A protein surface that mixes oily and charged groups poses a problem of placement: a partner must cover the hydrocarbon without leaving charges stranded away from water. The YqcC-like domain-containing protein of Enterobacterales presents such a mixture across its helices and loops.

Target sequence: MSEYAEVRQHLLRIEQQLDSLDLSQECAPDAQAFESQEPFCVDTMSPEQWLQWILLPRMFALIDSSAPLPRRFAIAPYFEMAFKERLLEVQPLIVLLQELDSMLNQEDAN

Starting nanobody: QVQLVETGGGLVQPGGSLRLSCTASGYTFDDDQMNWVRQAPGKGLEWLSGIDTEDGKIYYVDSVKGRFTISRDNAKNTLYLQMNSLQPDDTAVYFCARSATLEDINIISYWGQGTQVTVSS

This is the structural model for those sequences.
Amino acid sequence: MSEYAEVRQHLLRIEQQLDSLDLSQECAPDAQAFESQEPFCVDTMSPEQWLQWILLPRMFALIDSSAPLPRRFAIAPYFEMAFKERLLEVQPLIVLLQELDSMLNQEDAN
Amino acid sequence: QVQLVETGGGLVQPGGSLRLSCTASGYTFDDDQMNWVRQAPGKGLEWLSGIDTEDGKIYYVDSVKGRFTISRDNAKNTLYLQMNSLQPDDTAVYFCARSATLEDINIISYWGQGTQVTVSS
């Protein structure tokens, strides 16, 4: 299975897990939220909003266009810190994010 | 490997001041933004301030403008946060963080371990 296919399958699992944990939303945030210049849109979005409305759509777009995927990727720690009071409840999502980090941190020069 | 180590936290009385330091090792700050982020007990992450490595542009969240000052010393590879007029609601773990834009995705790529700041009488 190609790296694009493996990453796509993993992103779909993350999307499904967001829905099953009741963390997904039907409506996008206001347009101003997408104008954030800060990492994770931390000033305008919650972590689950950023995941649903920024990360997932952008990753799918990269895959669909055969564009380079990001490397040196480290998003799981942000979610671990943000959800530390609910960590057992959201552990399935955290594991998927940790696995995504690992998949994308592999060097092409392997 | 990039490592970020925060120091300078501690216990301070309301109205007091602290200066946090973050020393980076393993790589230079070419085109990254360096940030301070905090997490109060039982709360989420709050971004406070950033400094762009390339153009030196500085950003603050409104709640700390005028009280906190971000700066850096390139010779020492160190980021600073001068915190004045501290109040009990500034109590939190303070993190130094390096952000990057990767394929139009803006994330924090490296986190420090954090330093505790406690403001109480």
């Amino acid at each position: 299975m190609s790296e694009y296919a493996e990453v796509r399958q993993h992103l779909l699992r993350i999307e499904q897990q967001l829905d099953s944990l009741d963390l997904s939303q039907e409506c996008a945030p206001d347009a101003q939220a997408f104008e954030s210049q800060e990492p994770f849109c931390v000033d305008t979005m919650s972590p689950e909003q950023w995941l649903q409305w920024i990360l997932l759509p952008r990753m799918f777009a990269l895959i669909d266009s055969s564009a380079p995927l990001p490397r040196r990727f480290a998003i799981a720690p942000y979610f671990e810190m943000a959800f530390k009071e609910r960590l057992l409840e959201v552990q399935p999502l955290i594991v998927l994010l940790q696995e995504l980090d690992s998949m994308l941190n592999q060097e092409d020069a392997n | 490997q990039v490592q970020l180590v925060e120091t300078g936290g501690g216990l301070v009385q309301p109205g007091g001041s602290l200066r946090l330091s973050c020393t980076a090792s393993g790589y230079t700050f070419d085109d990254d933004q360096m940030n301070w982020v905090r997490q109060a007990p039982g709360k989420g992450l709050e971004w406070l301030s950033g400094i762009d490595t390339e153009d030196g542009k500085i950003y603050y969240v409104d709640s700390v403008k005028g009280r906190f000052t971000i700066s850096r010393d390139n010779a020492k590879n160190t980021l600073y946060l001068q915190m004045n007029s501290l109040q009990p609601d500034d109590t939190a773990v303070y993190f130094c963080a390096r952000s990057a834009t990767l394929e139009d995705i803006n994330i924090i790529s490296y986190w420090g371990q954090g330093t505790q700041v406690t403001v109480s009488s």

All structures here are computed, and each change in binding reflects how a prediction model rates the interface, not a measurement. Residues are numbered sequentially along each chain. Every mutation is made in the nanobody's parent sequence, the best design up to that point.

The CDR1 mutant Q33K scores level with the starting design. Replacing an amide with a positive charge leaves the nanobody, as before, without a reliable predicted placement, so there are no contacts to compare.

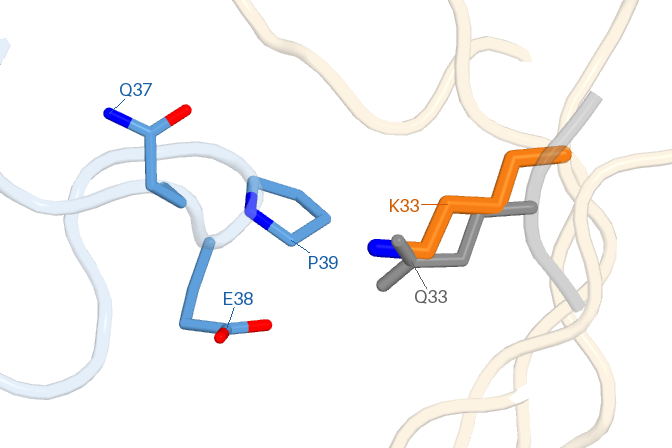
Q33K is shown with target Gln37, Glu38 and Pro39, the old side chain in gray, the new in orange and the target in blue. Throughout, dashed lines are the polar contacts of just the one model drawn; some don't hold up in repeat predictions, and the text doesn't count them.

I105L, in CDR3, makes little difference to the prediction. It only moves a branch along a hydrocarbon side chain, and the docking remains uncertain.

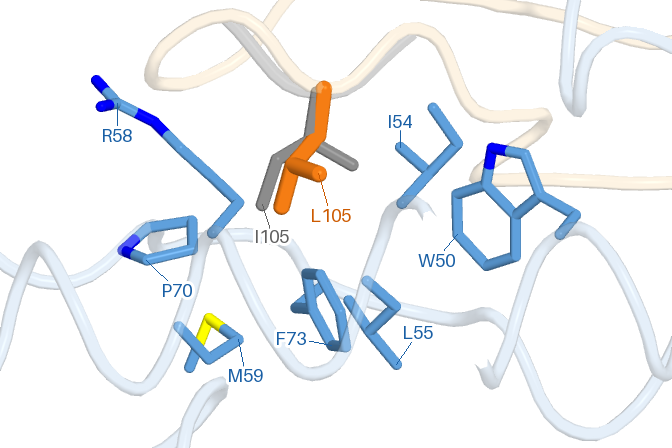
I105L is shown with target Trp50, Ile54, Leu55 and Arg58.

The CDR3 mutant L102F comes out far ahead in the prediction and becomes the parent sequence. The complex now has a defined geometry, with binder Phe102 resting against the target's helical Met59 and Leu62 and its loop residues Pro70 and Phe73. A broad aromatic ring probably fills this nonpolar pocket more completely than leucine can.

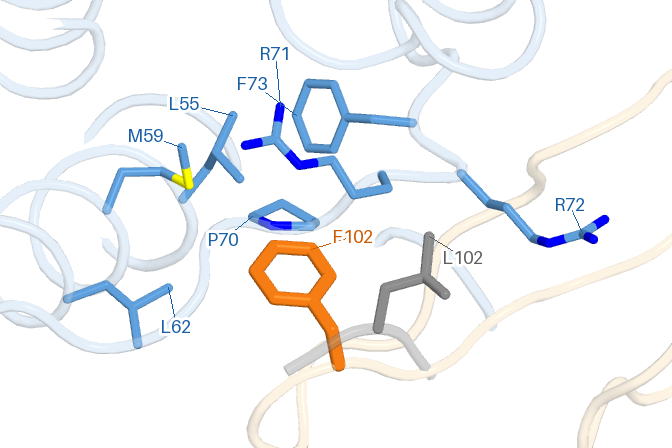
L102F is shown with target Met59, Leu62, Pro70 and Phe73.

F102I scores far below the new parent. Of the ring's target partners, isoleucine keeps only Pro70, and binder Ile105 loses target Ile54. A new salt bridge from binder Asp104 to target Arg58 does not compensate, which suggests that filling the pocket matters more.

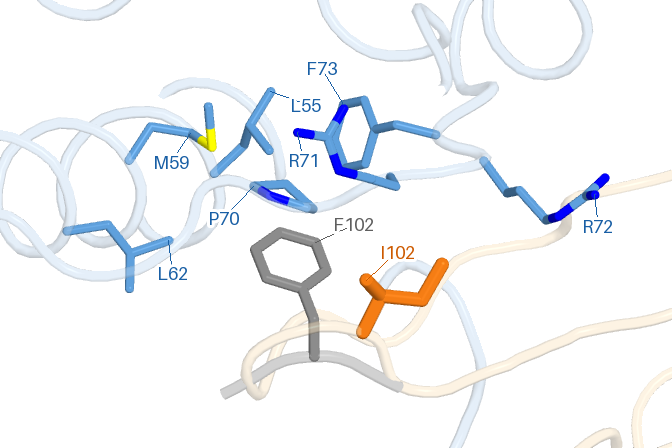
F102I is shown with target Met59, Leu62, Pro70 and Phe73.

I108M, further along CDR3, is greatly inferior by the score. Binder Ile108 lies against target Pro39 and Phe40, whereas the mutant cannot be placed with confidence. A compact, branched side chain may brace this target loop better than flexible methionine.

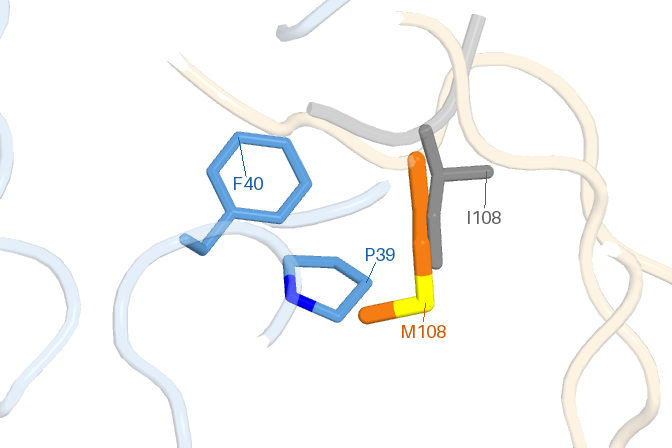
I108M is shown with target Pro39 and Phe40.

With N106Q, also in CDR3, the design scores above the parent, and the mutation is kept. Both residues touch target Pro39, hydrogen-bond to the backbone of target Gln37 and pair backbone to backbone with target Phe40. The longer amide may do so with less strain, but the contacts do not explain the gain, and some packing elsewhere is even lost.

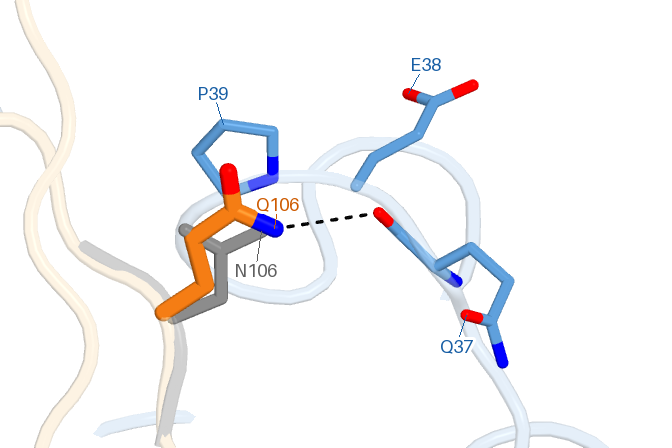
N106Q is shown with target Gln37, Glu38 and Pro39.

The I105E mutant falls behind in the prediction. Binder Ile105 lies across target Trp50, Ile54 and Arg58; glutamate forms a salt bridge with the arginine but gives up the tryptophan. The ion pair apparently fails to repay the cost of putting a carboxylate on a largely nonpolar patch.

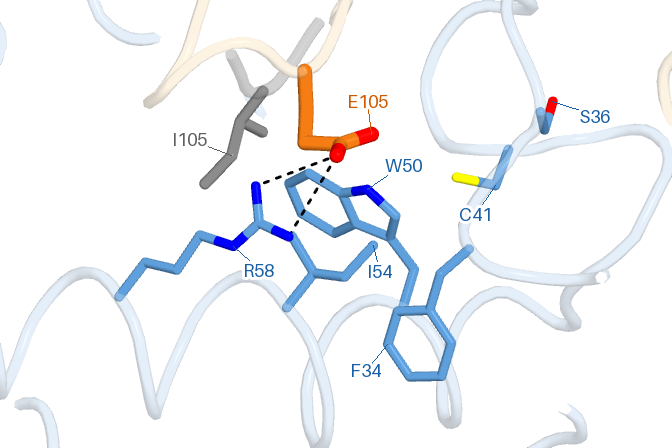
I105E is shown with target Trp50, Ile54 and Arg58.

D32E, in CDR1, roughly ties with the parent sequence and is not retained. Binder Asp32 only grazes target Arg72 at this stage, and glutamate finds no lasting partner, so little seems to be at stake.

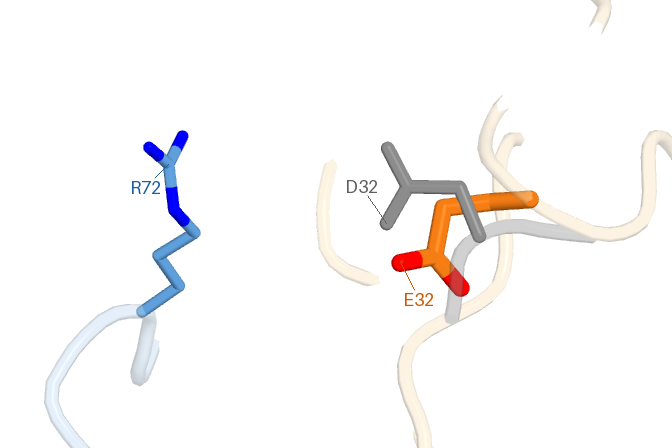
D32E is shown with target Arg72.

S99L, near the start of CDR3, is inferior by the score. Serine has no consistent contact, while leucine reaches target Pro39. Contacts also shift in the binder's framework, where Leu45 loses target Met81 and Gln39 packs against it. The added bulk may disturb how the nanobody sits.

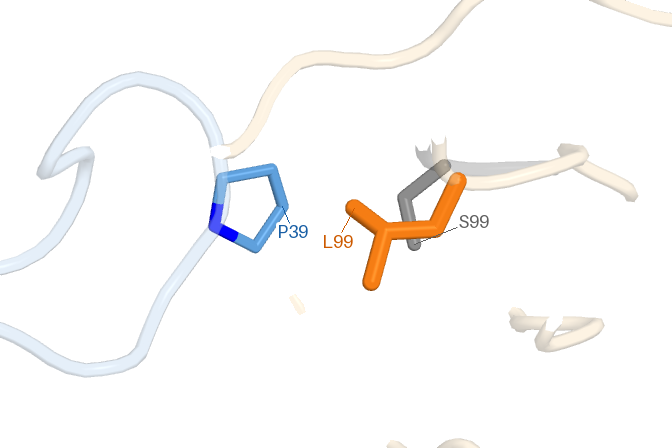
S99L is shown with target Pro39.

The double mutant I105L/Q106N scores below the parent. Binder Leu105 loses target Trp50, while Asn106 keeps the hydrogen bonds and adds contact with target Glu38. Undoing N106Q could account for the decline, but the leucine may contribute, since its earlier neutral result came in a design with no settled placement.

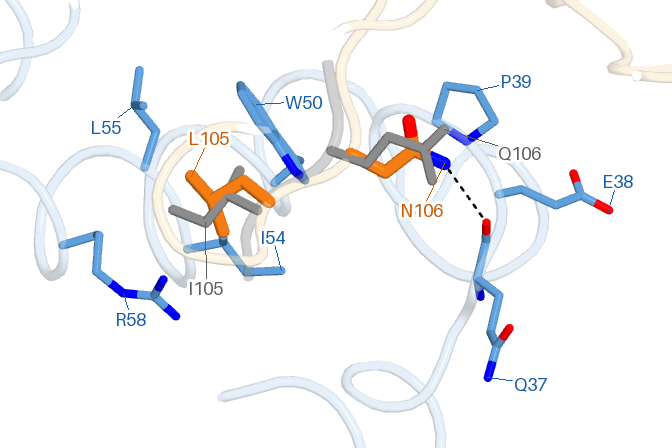
I105L/Q106N is shown with target Gln37, Pro39, Trp50, Ile54 and Arg58.

F29L/F102Y, spanning CDR1 and CDR3, comes out far behind in the prediction. In the parent, binder Phe29 touches target Arg72 and binder Phe102 meets target Pro70 and Phe73; the mutant has no dependable docking. A tyrosine hydroxyl could be costly in a nonpolar pocket, although its effect cannot be separated from that of F29L.

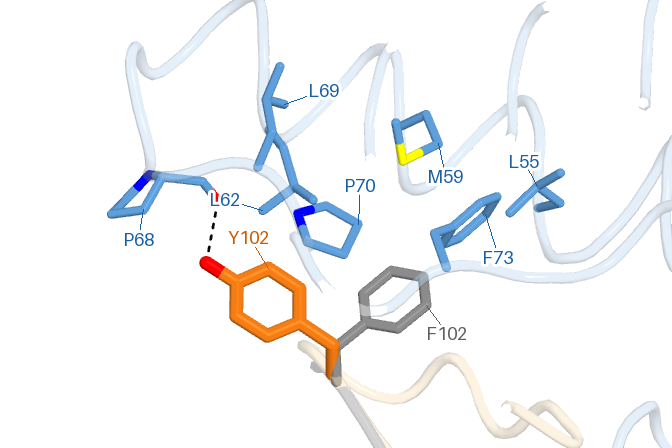
F102Y is shown with target Met59, Leu62, Pro70 and Phe73.

K57A/Y110A, in CDR2 and CDR3, is superior by the score, and both mutations enter the parent sequence. Neither position holds the target steadily, before or after. Elsewhere, binder Asp30 gains a salt bridge to target Arg72, binder Arg98 gains one to target Glu107, and binder Val2 settles against that glutamate. The benefit seems indirect, perhaps from easier settling of the loops, and cannot be assigned to either alanine alone.

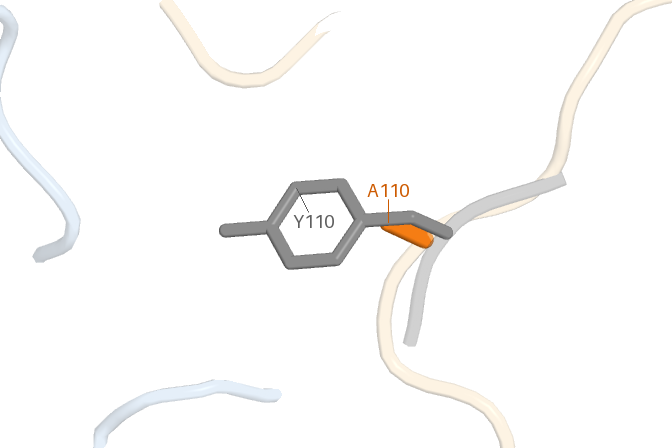
Y110A is shown with no target residue near enough to be drawn.

The CDR3 mutant R98Y/I105N scores below this parent. Binder Tyr98 loses the arginine's contacts with target Arg72 and Glu107, and the salt bridge from binder Asp30 also disappears. Binder Asn105 hydrogen-bonds to target Arg58 and the backbone of target Phe34 but leaves target Trp50. Either the lost ion pairs or the lost nonpolar contact could outweigh the new bonds.

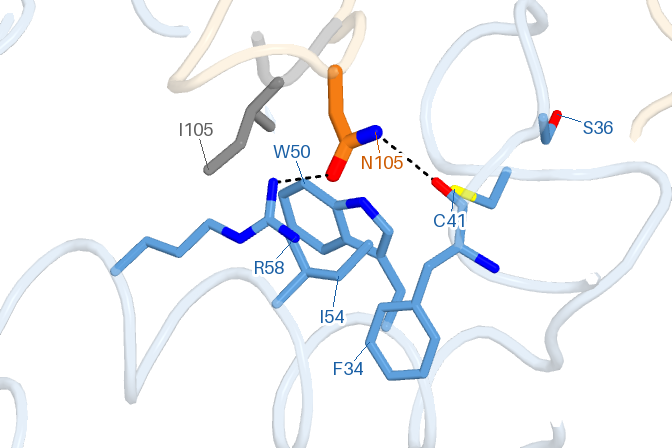
I105N is shown with target Phe34, Trp50, Ile54 and Arg58.

By the score, F102V is far inferior. Where the ring spans target Met59, Leu62, Pro70 and Phe73, valine leaves the whole complex poorly defined. As with leucine and isoleucine, hydrophobicity appears insufficient without the ring's size and shape.

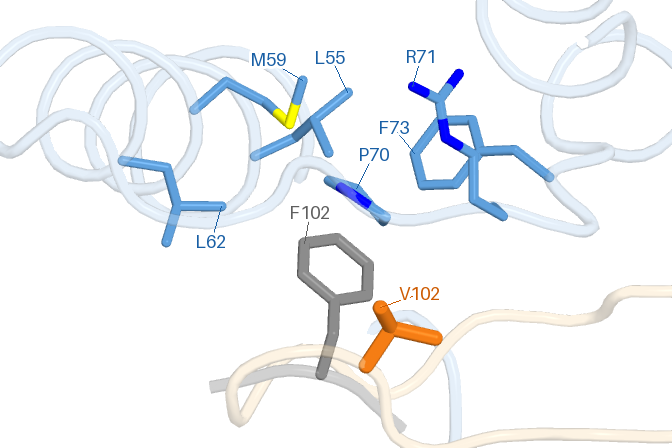
F102V is shown with target Met59, Leu62, Pro70 and Phe73.

S109T, in CDR3, leaves the prediction about even, and serine stays. Both side chains rest against target Arg72. The extra methyl brings no evident benefit, and binder Gln39 loses its hydrogen bond to the backbone of target Met81.

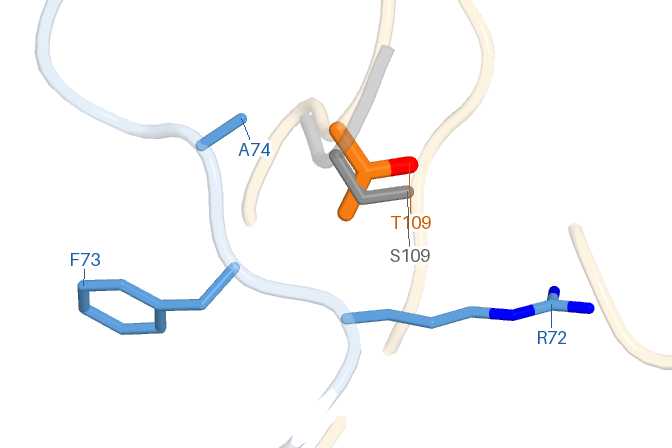
S109T is shown with target Arg72, Phe73 and Ala74.

R98E/Q106W scores far below the parent sequence. Binder Glu98 turns a like-charge approach to target Arg72 into a salt bridge but forfeits the one with target Glu107. Binder Trp106 covers target Gln37, Glu38 and Pro39 and keeps the backbone pairing with Phe40, yet loses the hydrogen bond to Gln37. Either exchange may be responsible.

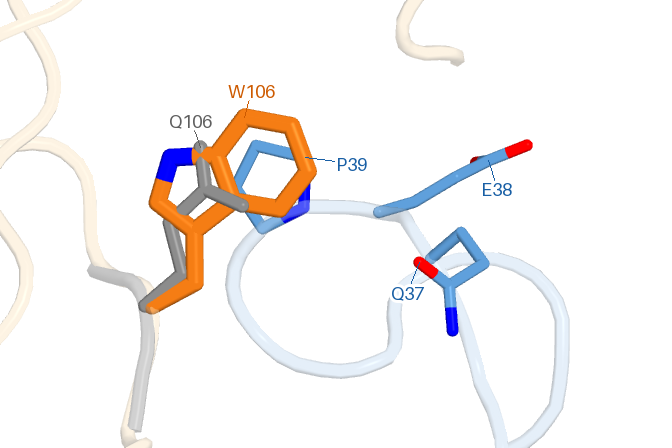
Q106W is shown with target Gln37, Glu38 and Pro39.

Y27N/F102P, in CDR1 and CDR3, ends up far behind in the prediction. Binder Tyr27 only brushes target Arg72 and Glu107, and asparagine holds neither. Binder Pro102 retains just target Pro70 and constrains the loop's backbone. The single mutants at position 102 make loss of the ring the likelier cause, though this pair does not isolate it.

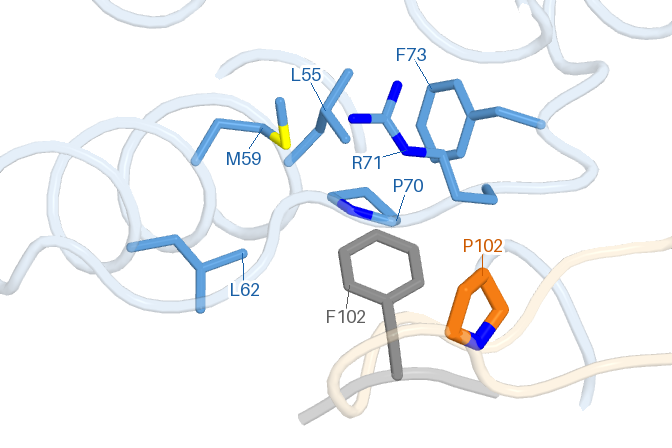
F102P is shown with target Met59, Leu62, Pro70 and Phe73.

The best design overall is K57A/L102F/N106Q/Y110A, which scores far above the start and has a confidently predicted interface.

Final sequence: QVQLVETGGGLVQPGGSLRLSCTASGYTFDDDQMNWVRQAPGKGLEWLSGIDTEDGAIYYVDSVKGRFTISRDNAKNTLYLQMNSLQPDDTAVYFCARSATFEDIQIISAWGQGTQVTVSS

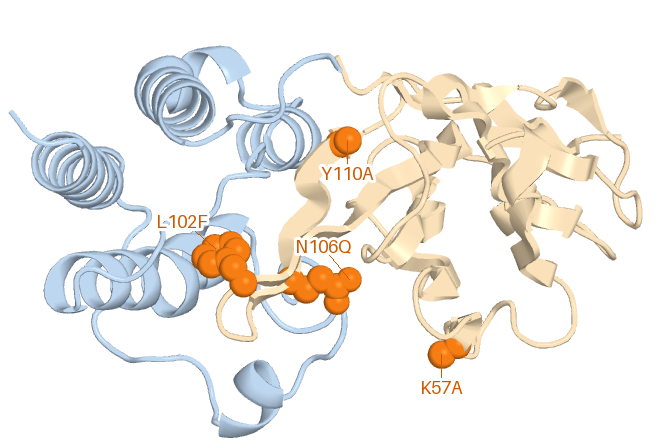
The final complex is shown with the target in pale blue, the binder in pale orange and side chains that differ from the start as orange spheres.

Against this target, the predictions favor a CDR3 with closely fitted nonpolar side chains. Foremost is phenylalanine at binder position 102, in the pocket of target Met59, Leu62, Pro70 and Phe73. Isoleucine is preferred at 105, where it alone among the residues tried reaches target Trp50, and at 108, against target Pro39 and Phe40. Glutamine at 106 supplies hydrogen bonding to the same target loop.

Around this core, the binder's Asp30 and Asp32 pair with target Arg72, and its Arg98 with target Glu107, in a design with alanines at 57 and 110. Binder Ile107 meets target Phe40, Trp50, Phe73 and Ile75, while framework Leu45, Phe95 and Trp111 cover the target helix around Met81, although no mutation tests these positions.

The predictions disfavor giving up the ring at 102, methionine at 108, leucine's bulk at 99, and exchanging nonpolar fit at 105 for a salt bridge or hydrogen bonds.